Client: A methionine on a helix, with aromatic and charged neighbours, marks this site on an HTH asnC-type domain-containing protein from Sphingomonadales.

The target is: MLDAVDRRILNQLRLNARITNTALAREVGLSESACLRRLKIMEKSGVIRGYTAVVAGVDTDEGTVAIVQVELLRQSEEYLSRFEAAMRKHAQIREWYLLTGMGDYLLRVQIADMEDYATFHREVLSRLPGVSRITSSFAMRSHRKA

The starting antibody Fv is: VH: QVQLQESGPGLVKPSETLSLTCTVSGFSATDAFVHWVRQAPGKGLEWLGVILEPDPTFYNTPFTSRLTISVDTSKNQFSLKLSSVTAADTAVYYCARHEKRAMNHWGQGTLVTVSS VL: EIVLTQSPDFQSVTPKEKVTITCRASQSVGTKLHWYQQKPDQSPKLLIKHATTLQSGIPSRFSGSGSGTDFTLTINSLEAEDAATYYCQQDIIMSITFGQGTKLEIK

Predicted complex (target, then binder):
Amino acid sequence: MLDAVDRRILNQLRLNARITNTALAREVGLSESACLRRLKIMEKSGVIRGYTAVVAGVDTDEGTVAIVQVELLRQSEEYLSRFEAAMRKHAQIREWYLLTGMGDYLLRVQIADMEDYATFHREVLSRLPGVSRITSSFAMRSHRKA
Amino acid sequence: QVQLQESGPGLVKPSETLSLTCTVSGFSATDAFVHWVRQAPGKGLEWLGVILEPDPTFYNTPFTSRLTISVDTSKNQFSLKLSSVTAADTAVYYCARHEKRAMNHWGQGTLVTVSS
Amino acid sequence: EIVLTQSPDFQSVTPKEKVTITCRASQSVGTKLHWYQQKPDQSPKLLIKHATTLQSGIPSRFSGSGSGTDFTLTINSLEAEDAATYYCQQDIIMSITFGQGTKLEIK
Repeated sequence: MLDAVDRRILNQLRLNARITNTALAREVGLSESACLRRLKIMEKSGVIRGYTAVVAGVDTDEGTVAIVQVELLRQSEEYLSRFEAAMRKHAQIREWYLLTGMGDYLLRVQIADMEDYATFHREVLSRLPGVSRITSSFAMRSHRKA
Repeated sequence: QVQLQESGPGLVKPSETLSLTCTVSGFSATDAFVHWVRQAPGKGLEWLGVILEPDPTFYNTPFTSRLTISVDTSKNQFSLKLSSVTAADTAVYYCARHEKRAMNHWGQGTLVTVSS
Repeated sequence: EIVLTQSPDFQSVTPKEKVTITCRASQSVGTKLHWYQQKPDQSPKLLIKHATTLQSGIPSRFSGSGSGTDFTLTINSLEAEDAATYYCQQDIIMSITFGQGTKLEIK
């Protein structure tokens, strides 16, 4: 369970993951050893799953988002797990949602251009296990909050 | 040499189906994104749709209920069918190859007149 | 739909003058904007792709600039054979549209 100090540590890391332990401890009001111990616990427990770089321009300069609805032939947990495992292999599939109602999954897919979509459709979407129908829409406008 | 040639009837009666063929050479129909574009007399260019071999086909929204674009890869031919035509569909019809991220090879166009 | 608005619609021009045609998109198209020339009774010819890339066989007097929403085609020293209608076109995925056209005539 995260306490208020742990949450302040996490907030500082969201602003600057390269903050020094000394500066982090000062910002959250801990000794350096106490700050490091809390950080290590959160890393070991999986509260902090990892660190990554945010790279300018990679996702938005010359492309758009395809919203892809996928219907599956079967919806048992075994088939859902296989489908999800296959999706995880493809970096272009940025997020997905299992839906109630008529469609099974909604995917957000990053597409650079028309040639990229054609390749993605042929090499990825058509080969996902259990797919019965694919319907794609392309975002005219998009916004994601940080 | 990349070449595209549109062909079809010059005259179509209202309410009937307009059918055109685009015969291509210098590239394989299996390696091509081919667009259809039309131009009414004295007017600007209007995009109709594109086929991405082996699938899918994308149509300009006003035409989604009337337009079918297809390919016969064994004949290196792309086809366009526009159903329920009216005088507003009178235009020069072009096919164009999308290569190196642009429509850089166009056919000469074929005029289709919709008249009774 | 992404609307492309060209300016001017029509311009009467003198040979050797510099001519500038603008294209404004209703929303950002990045650099996915292309320029075409169409002479009377001919099919369109690609001049410039991706805002700035001059196509093979096109005279160097033609140039393009811009990104996002504002784009410009420039003819630095107009020749008589440049009398034509010019179109901008965007192809940010499956939303292909053309500008309304700019007609250039020789005075």

Consultant: Every structure and binding outcome here comes from a model's assessment of the interface, not from measurement. Numbering runs sequentially along each chain. Antibody residues are marked heavy or light; the rest are the target's.

Client: The start has no reliable pose to read contacts from. Before I order heavy H98R, in CDR-H3, does it hurt binding?

Consultant: Yes, predicted binding suffers. The pose stays uncertain, so contacts can't explain why.

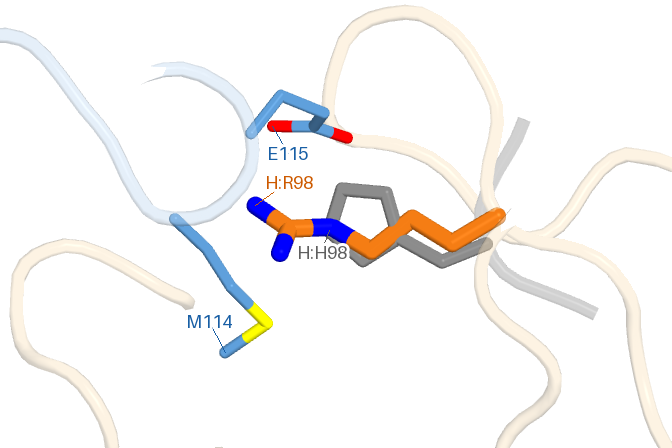
Heavy H98R near M114 and E115, with the old side chain gray, the new orange and target residues blue. Here and below, any dashes link polar atoms that lie close in one sampled model; the text goes by what most predictions agree on, which may be fewer bonds.

Client: Does light M94A, in CDR-L3, undermine the starting design?

Consultant: Yes, it weakens modelled binding, again with no dependable pose to interpret.

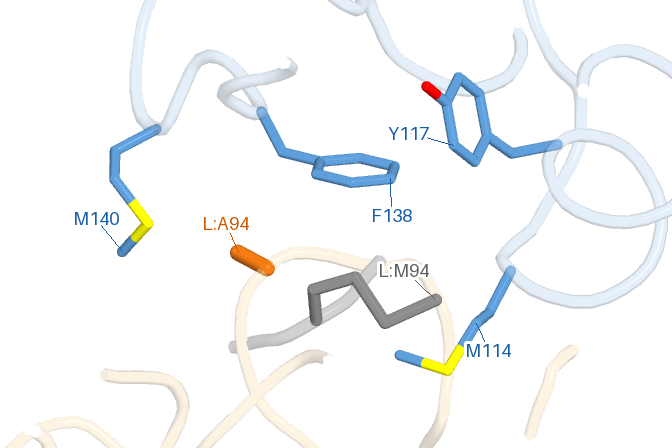
Light M94A near target M114, Y117, F138 and M140.

Client: Is heavy F33I, in CDR-H1, a favourable change?

Consultant: Yes, strongly favourable in the prediction, and it becomes the baseline for further changes. The antibody now settles into place, with heavy I33 against M114, E115 and A118. A compact hydrophobe probably fits this helix better than a ring.

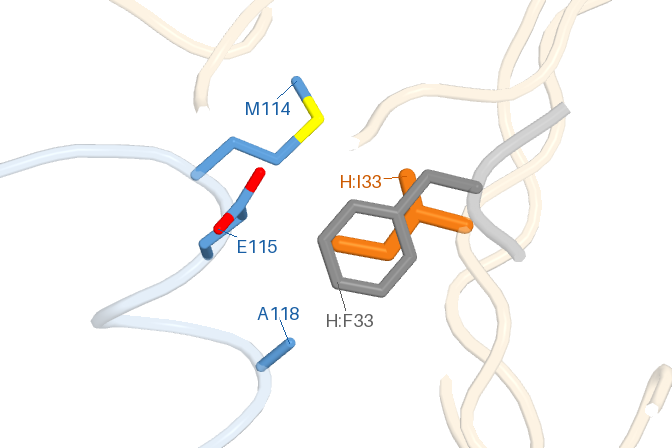
Heavy F33I near target M114, E115 and A118.

Client: Is binding diminished when heavy I33Y replaces that helix contact?

Consultant: Yes, predicted binding falls sharply and the pose becomes uncertain. Tyrosine, like phenylalanine, may be too bulky here.

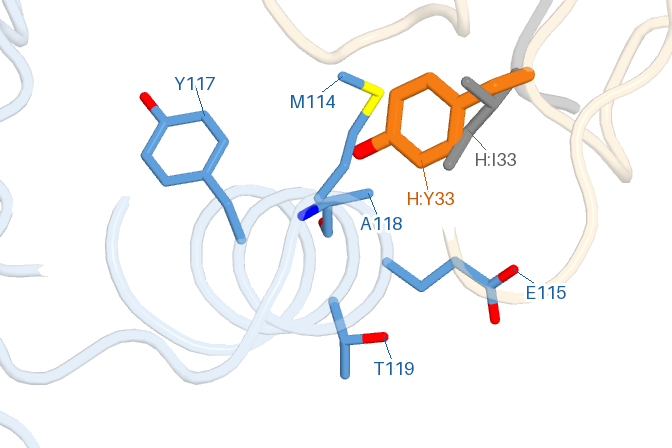
Heavy I33Y, laid onto the earlier pose, near target M114, E115, Y117, A118 and T119.

Client: Heavy H98 rests against M114 and E115, while light Q27 grazes M140. Would heavy H98K with light Q27V hurt?

Consultant: Yes, computed binding suffers badly, and no clear pose remains. Arginine's earlier result hints that long cations suit heavy 98 poorly, but these two changes aren't separated.

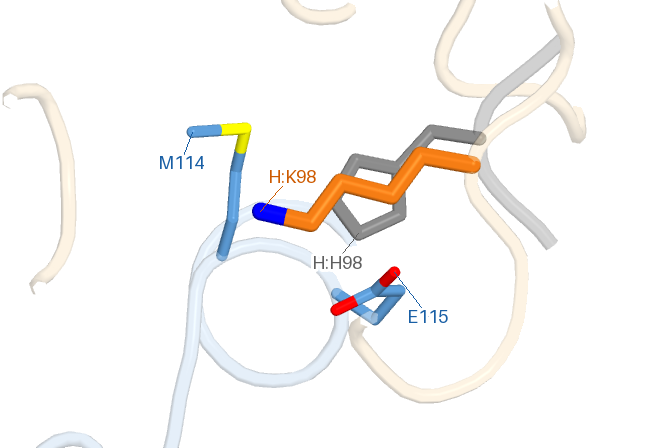
Heavy H98K near target M114 and E115.

Client: Light M94 lies against M114, Y117 and F138. Does light M94H undermine the baseline?

Consultant: Yes, the model says it does. Histidine hydrogen-bonds to T64 and still meets M114 and F138, but the pose shifts. Heavy D55 gains a hydrogen bond to the S136 backbone and heavy P56 reaches F138, while heavy I33 loses A118 and heavy L52 loses Y117 and A118. The lost helix packing may outweigh the gains.

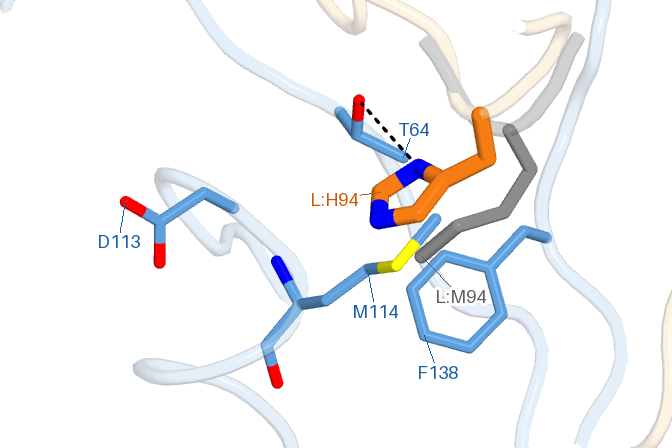
Light M94H, with the old binder laid onto the new pose, near target T64, D113, M114 and F138.

Client: Heavy I33 covers M114, E115 and A118; heavy F58, in CDR-H2, meets Y117 and F138. Is heavy I33V with heavy F58R favourable?

Consultant: No, it is predicted to be very unfavourable, with no trustworthy pose. Valine may underfill its space, or arginine may sit poorly against the aromatic patch; either could be responsible.

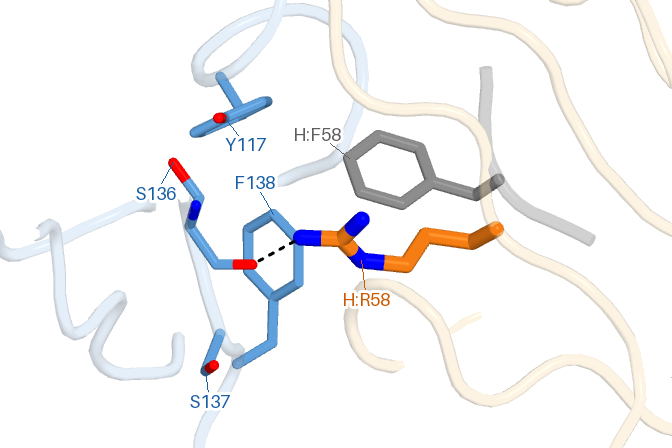
Heavy F58R near target Y117, S136, S137 and F138.

Client: Heavy H35 touches M114. Is binding diminished in the heavy H35Y variant?

Consultant: Yes, expected binding is diminished. The placement becomes unreliable, perhaps because the larger ring crowds M114.

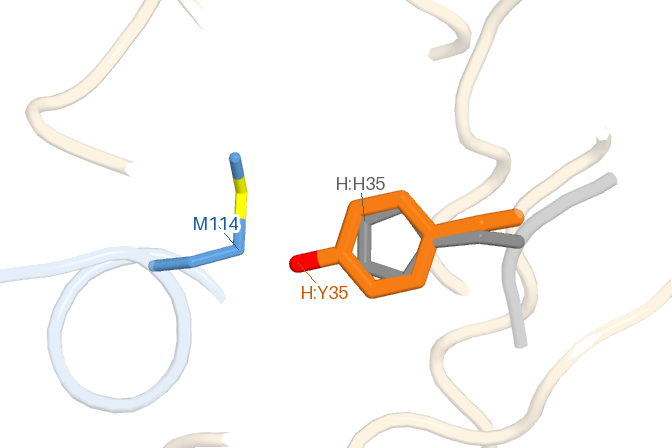
Heavy H35Y near target M114.

Client: Heavy P56, in CDR-H2, sits against Y117 and H121. Before heavy P56L goes on the order sheet, does it hurt?

Consultant: No, it helps predicted binding and joins the baseline. Leucine keeps both contacts, and heavy E53 gains packing and a salt bridge with R122, though heavy L52 loses Y117. Replacing rigid proline may let the loop settle along the helix.

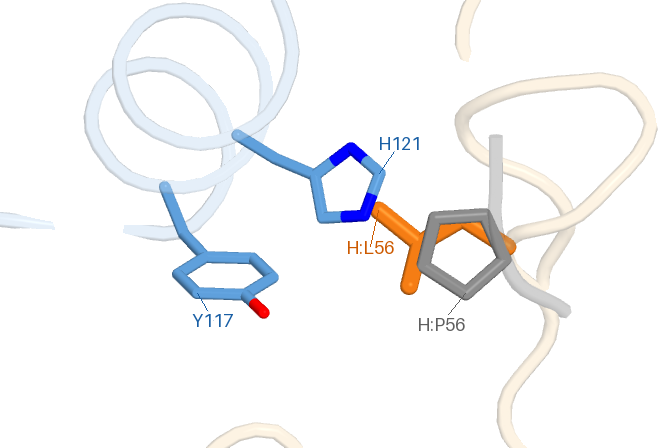
Heavy P56L near target Y117 and H121.

Client: Heavy E99 only brushes E115. Does heavy E99A undermine what the baseline does well?

Consultant: No, it keeps pace in the model, but isn't carried forward. Alanine brushes E115 too, suggesting that this side chain contributes little.

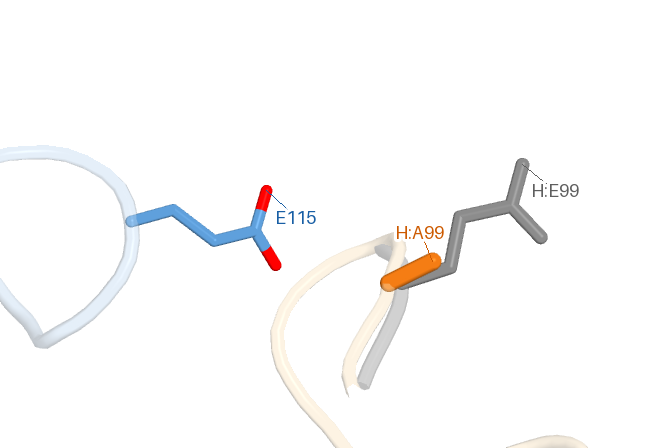
Heavy E99A near target E115.

Client: Heavy F58 now leans on F138, and light I92 skims G63 and T64. Is heavy F58Y with light I92Y favourable?

Consultant: The prediction is neutral, so the baseline stands. Heavy Y58 adds contact with Y117, and light Y92 adds a faint touch on M140. The extra contact apparently offers no net benefit.

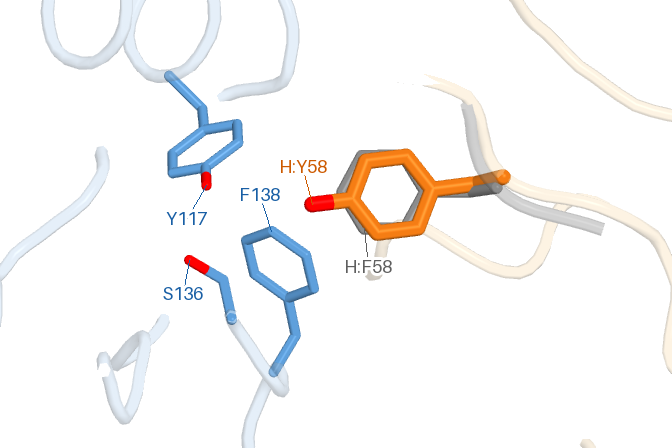
Heavy F58Y near target Y117, S136 and F138.

Client: Heavy V34 has no consistent target contact, while heavy E53 pairs with R122. Is binding diminished by heavy V34I with heavy E53D?

Consultant: No, computed binding is undiminished, though neither change is kept. The shorter acid still bridges to R122. Heavy D31 loses its own salt bridge there, while light K32 gains a hydrogen bond to the E62 backbone, possibly an even trade.

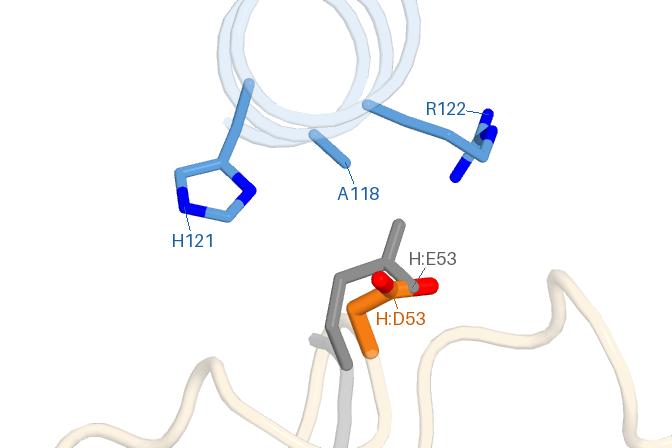
Heavy E53D near target A118, H121 and R122.

Client: Heavy L52 nestles against M114 and A118. If I order heavy L52V, does binding suffer?

Consultant: Yes, it is predicted to suffer. Valine keeps both partners, and light K32 gains the E62 backbone bond, but light Q27 loses a hydrogen bond to the M140 backbone. Leucine's longer reach may give snugger packing, though the contacts don't settle it.

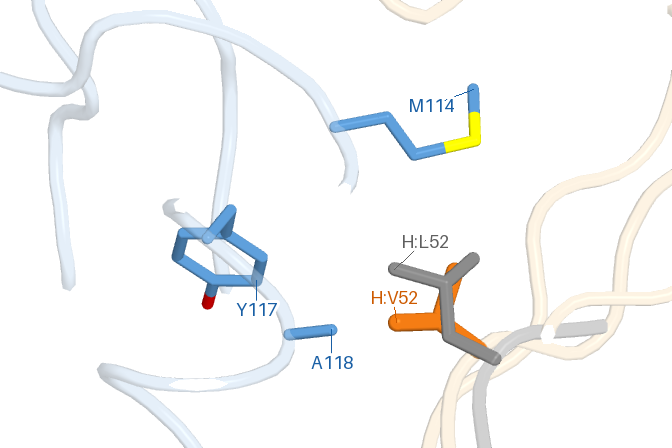
Heavy L52V near target M114, Y117 and A118.

Client: Heavy K100 hydrogen-bonds to E115 through its backbone, and light M94 touches M114 and F138. Does heavy K100N with light M94G undermine the baseline?

Consultant: No, modelled binding holds level, and the baseline stays. The backbone bond survives, as it needs no particular side chain. Glycine makes no lasting contact, but light I93 leaves M140 for M114 and F138, plausibly filling in. Why alanine fares worse in the starting design remains unexplained.

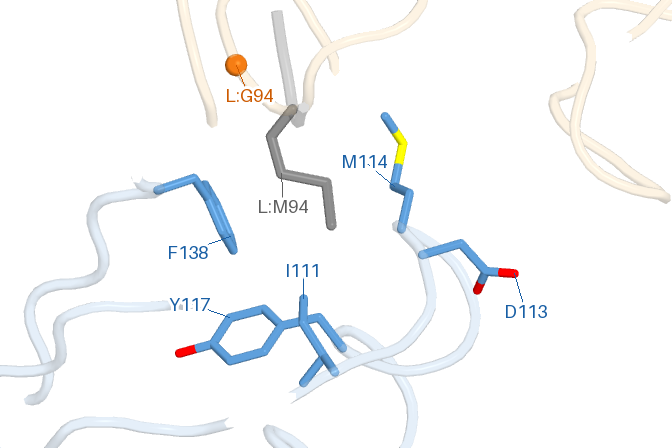
Light M94G near target I111, D113, M114, Y117 and F138.

Client: Heavy D31 forms a salt bridge with R122, and heavy F58 contacts F138. Is heavy D31N with heavy F58N favourable?

Consultant: Yes, favourable as predicted, and both are kept. Each asparagine lies against the same partner, although that salt bridge disappears, as does light Q27's bond to M140. Heavy L56 now reaches F138 and light S95 meets M140. Closer packing may explain the gain, but neither change can be credited alone.

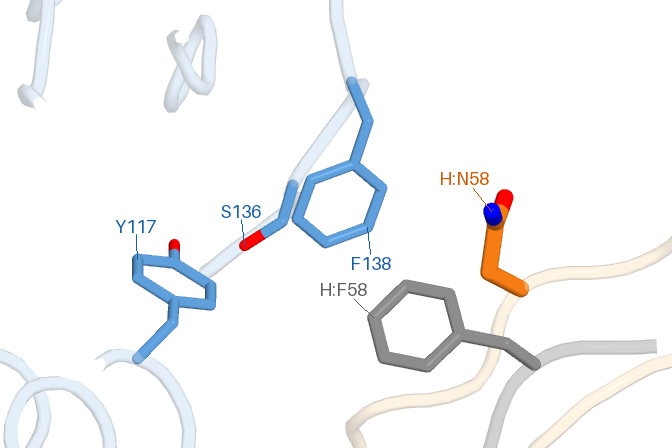
Heavy F58N near target Y117, S136 and F138.

Client: Which variant ranks best overall?

Consultant: The one carrying heavy D31N, F33I, P56L and F58N, with the light chain unchanged. Its interface is confidently modelled, and its predicted binding is far better than the start's.

Its sequence is: VH: QVQLQESGPGLVKPSETLSLTCTVSGFSATNAIVHWVRQAPGKGLEWLGVILEPDLTNYNTPFTSRLTISVDTSKNQFSLKLSSVTAADTAVYYCARHEKRAMNHWGQGTLVTVSS VL: EIVLTQSPDFQSVTPKEKVTITCRASQSVGTKLHWYQQKPDQSPKLLIKHATTLQSGIPSRFSGSGSGTDFTLTINSLEAEDAATYYCQQDIIMSITFGQGTKLEIK

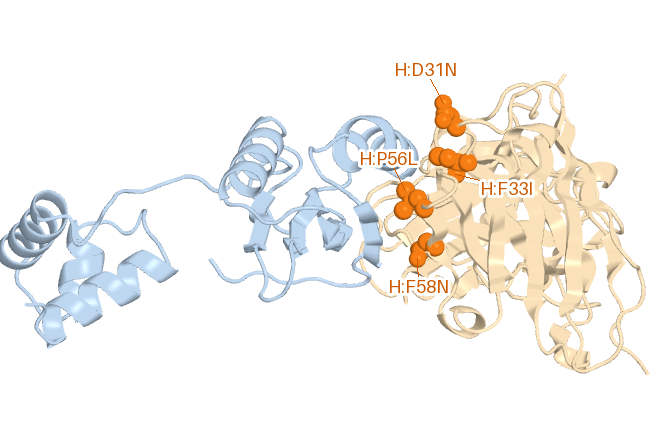
The final complex, with the target pale blue, the binder pale orange and side chains differing from the start as orange spheres.

Client: So what does this target want from a binder?

Consultant: The predictions favour close packing around M114, supplied by heavy I33, H35, L52 and H98 and by light M94, whose neighbour can apparently stand in. They prefer isoleucine at heavy 33, leucine at heavy 52, and a leucine at heavy 56 spanning Y117, H121 and F138. Heavy 58 needs no ring, at least when it and heavy 31 are both asparagine.

Polar contacts surround that core: an acid at heavy 53 pairs with R122, heavy R101 pairs with D113, the backbone of heavy 100 and 101 bonds to E115, and light K32 bonds to the A112 backbone.

The predictions argue against aromatics at heavy 33, tyrosine at heavy 35, valine at heavy 52, histidine or alanine at light 94, and probably long cations at heavy 98. They also disfavour combining heavy I33V with heavy F58R.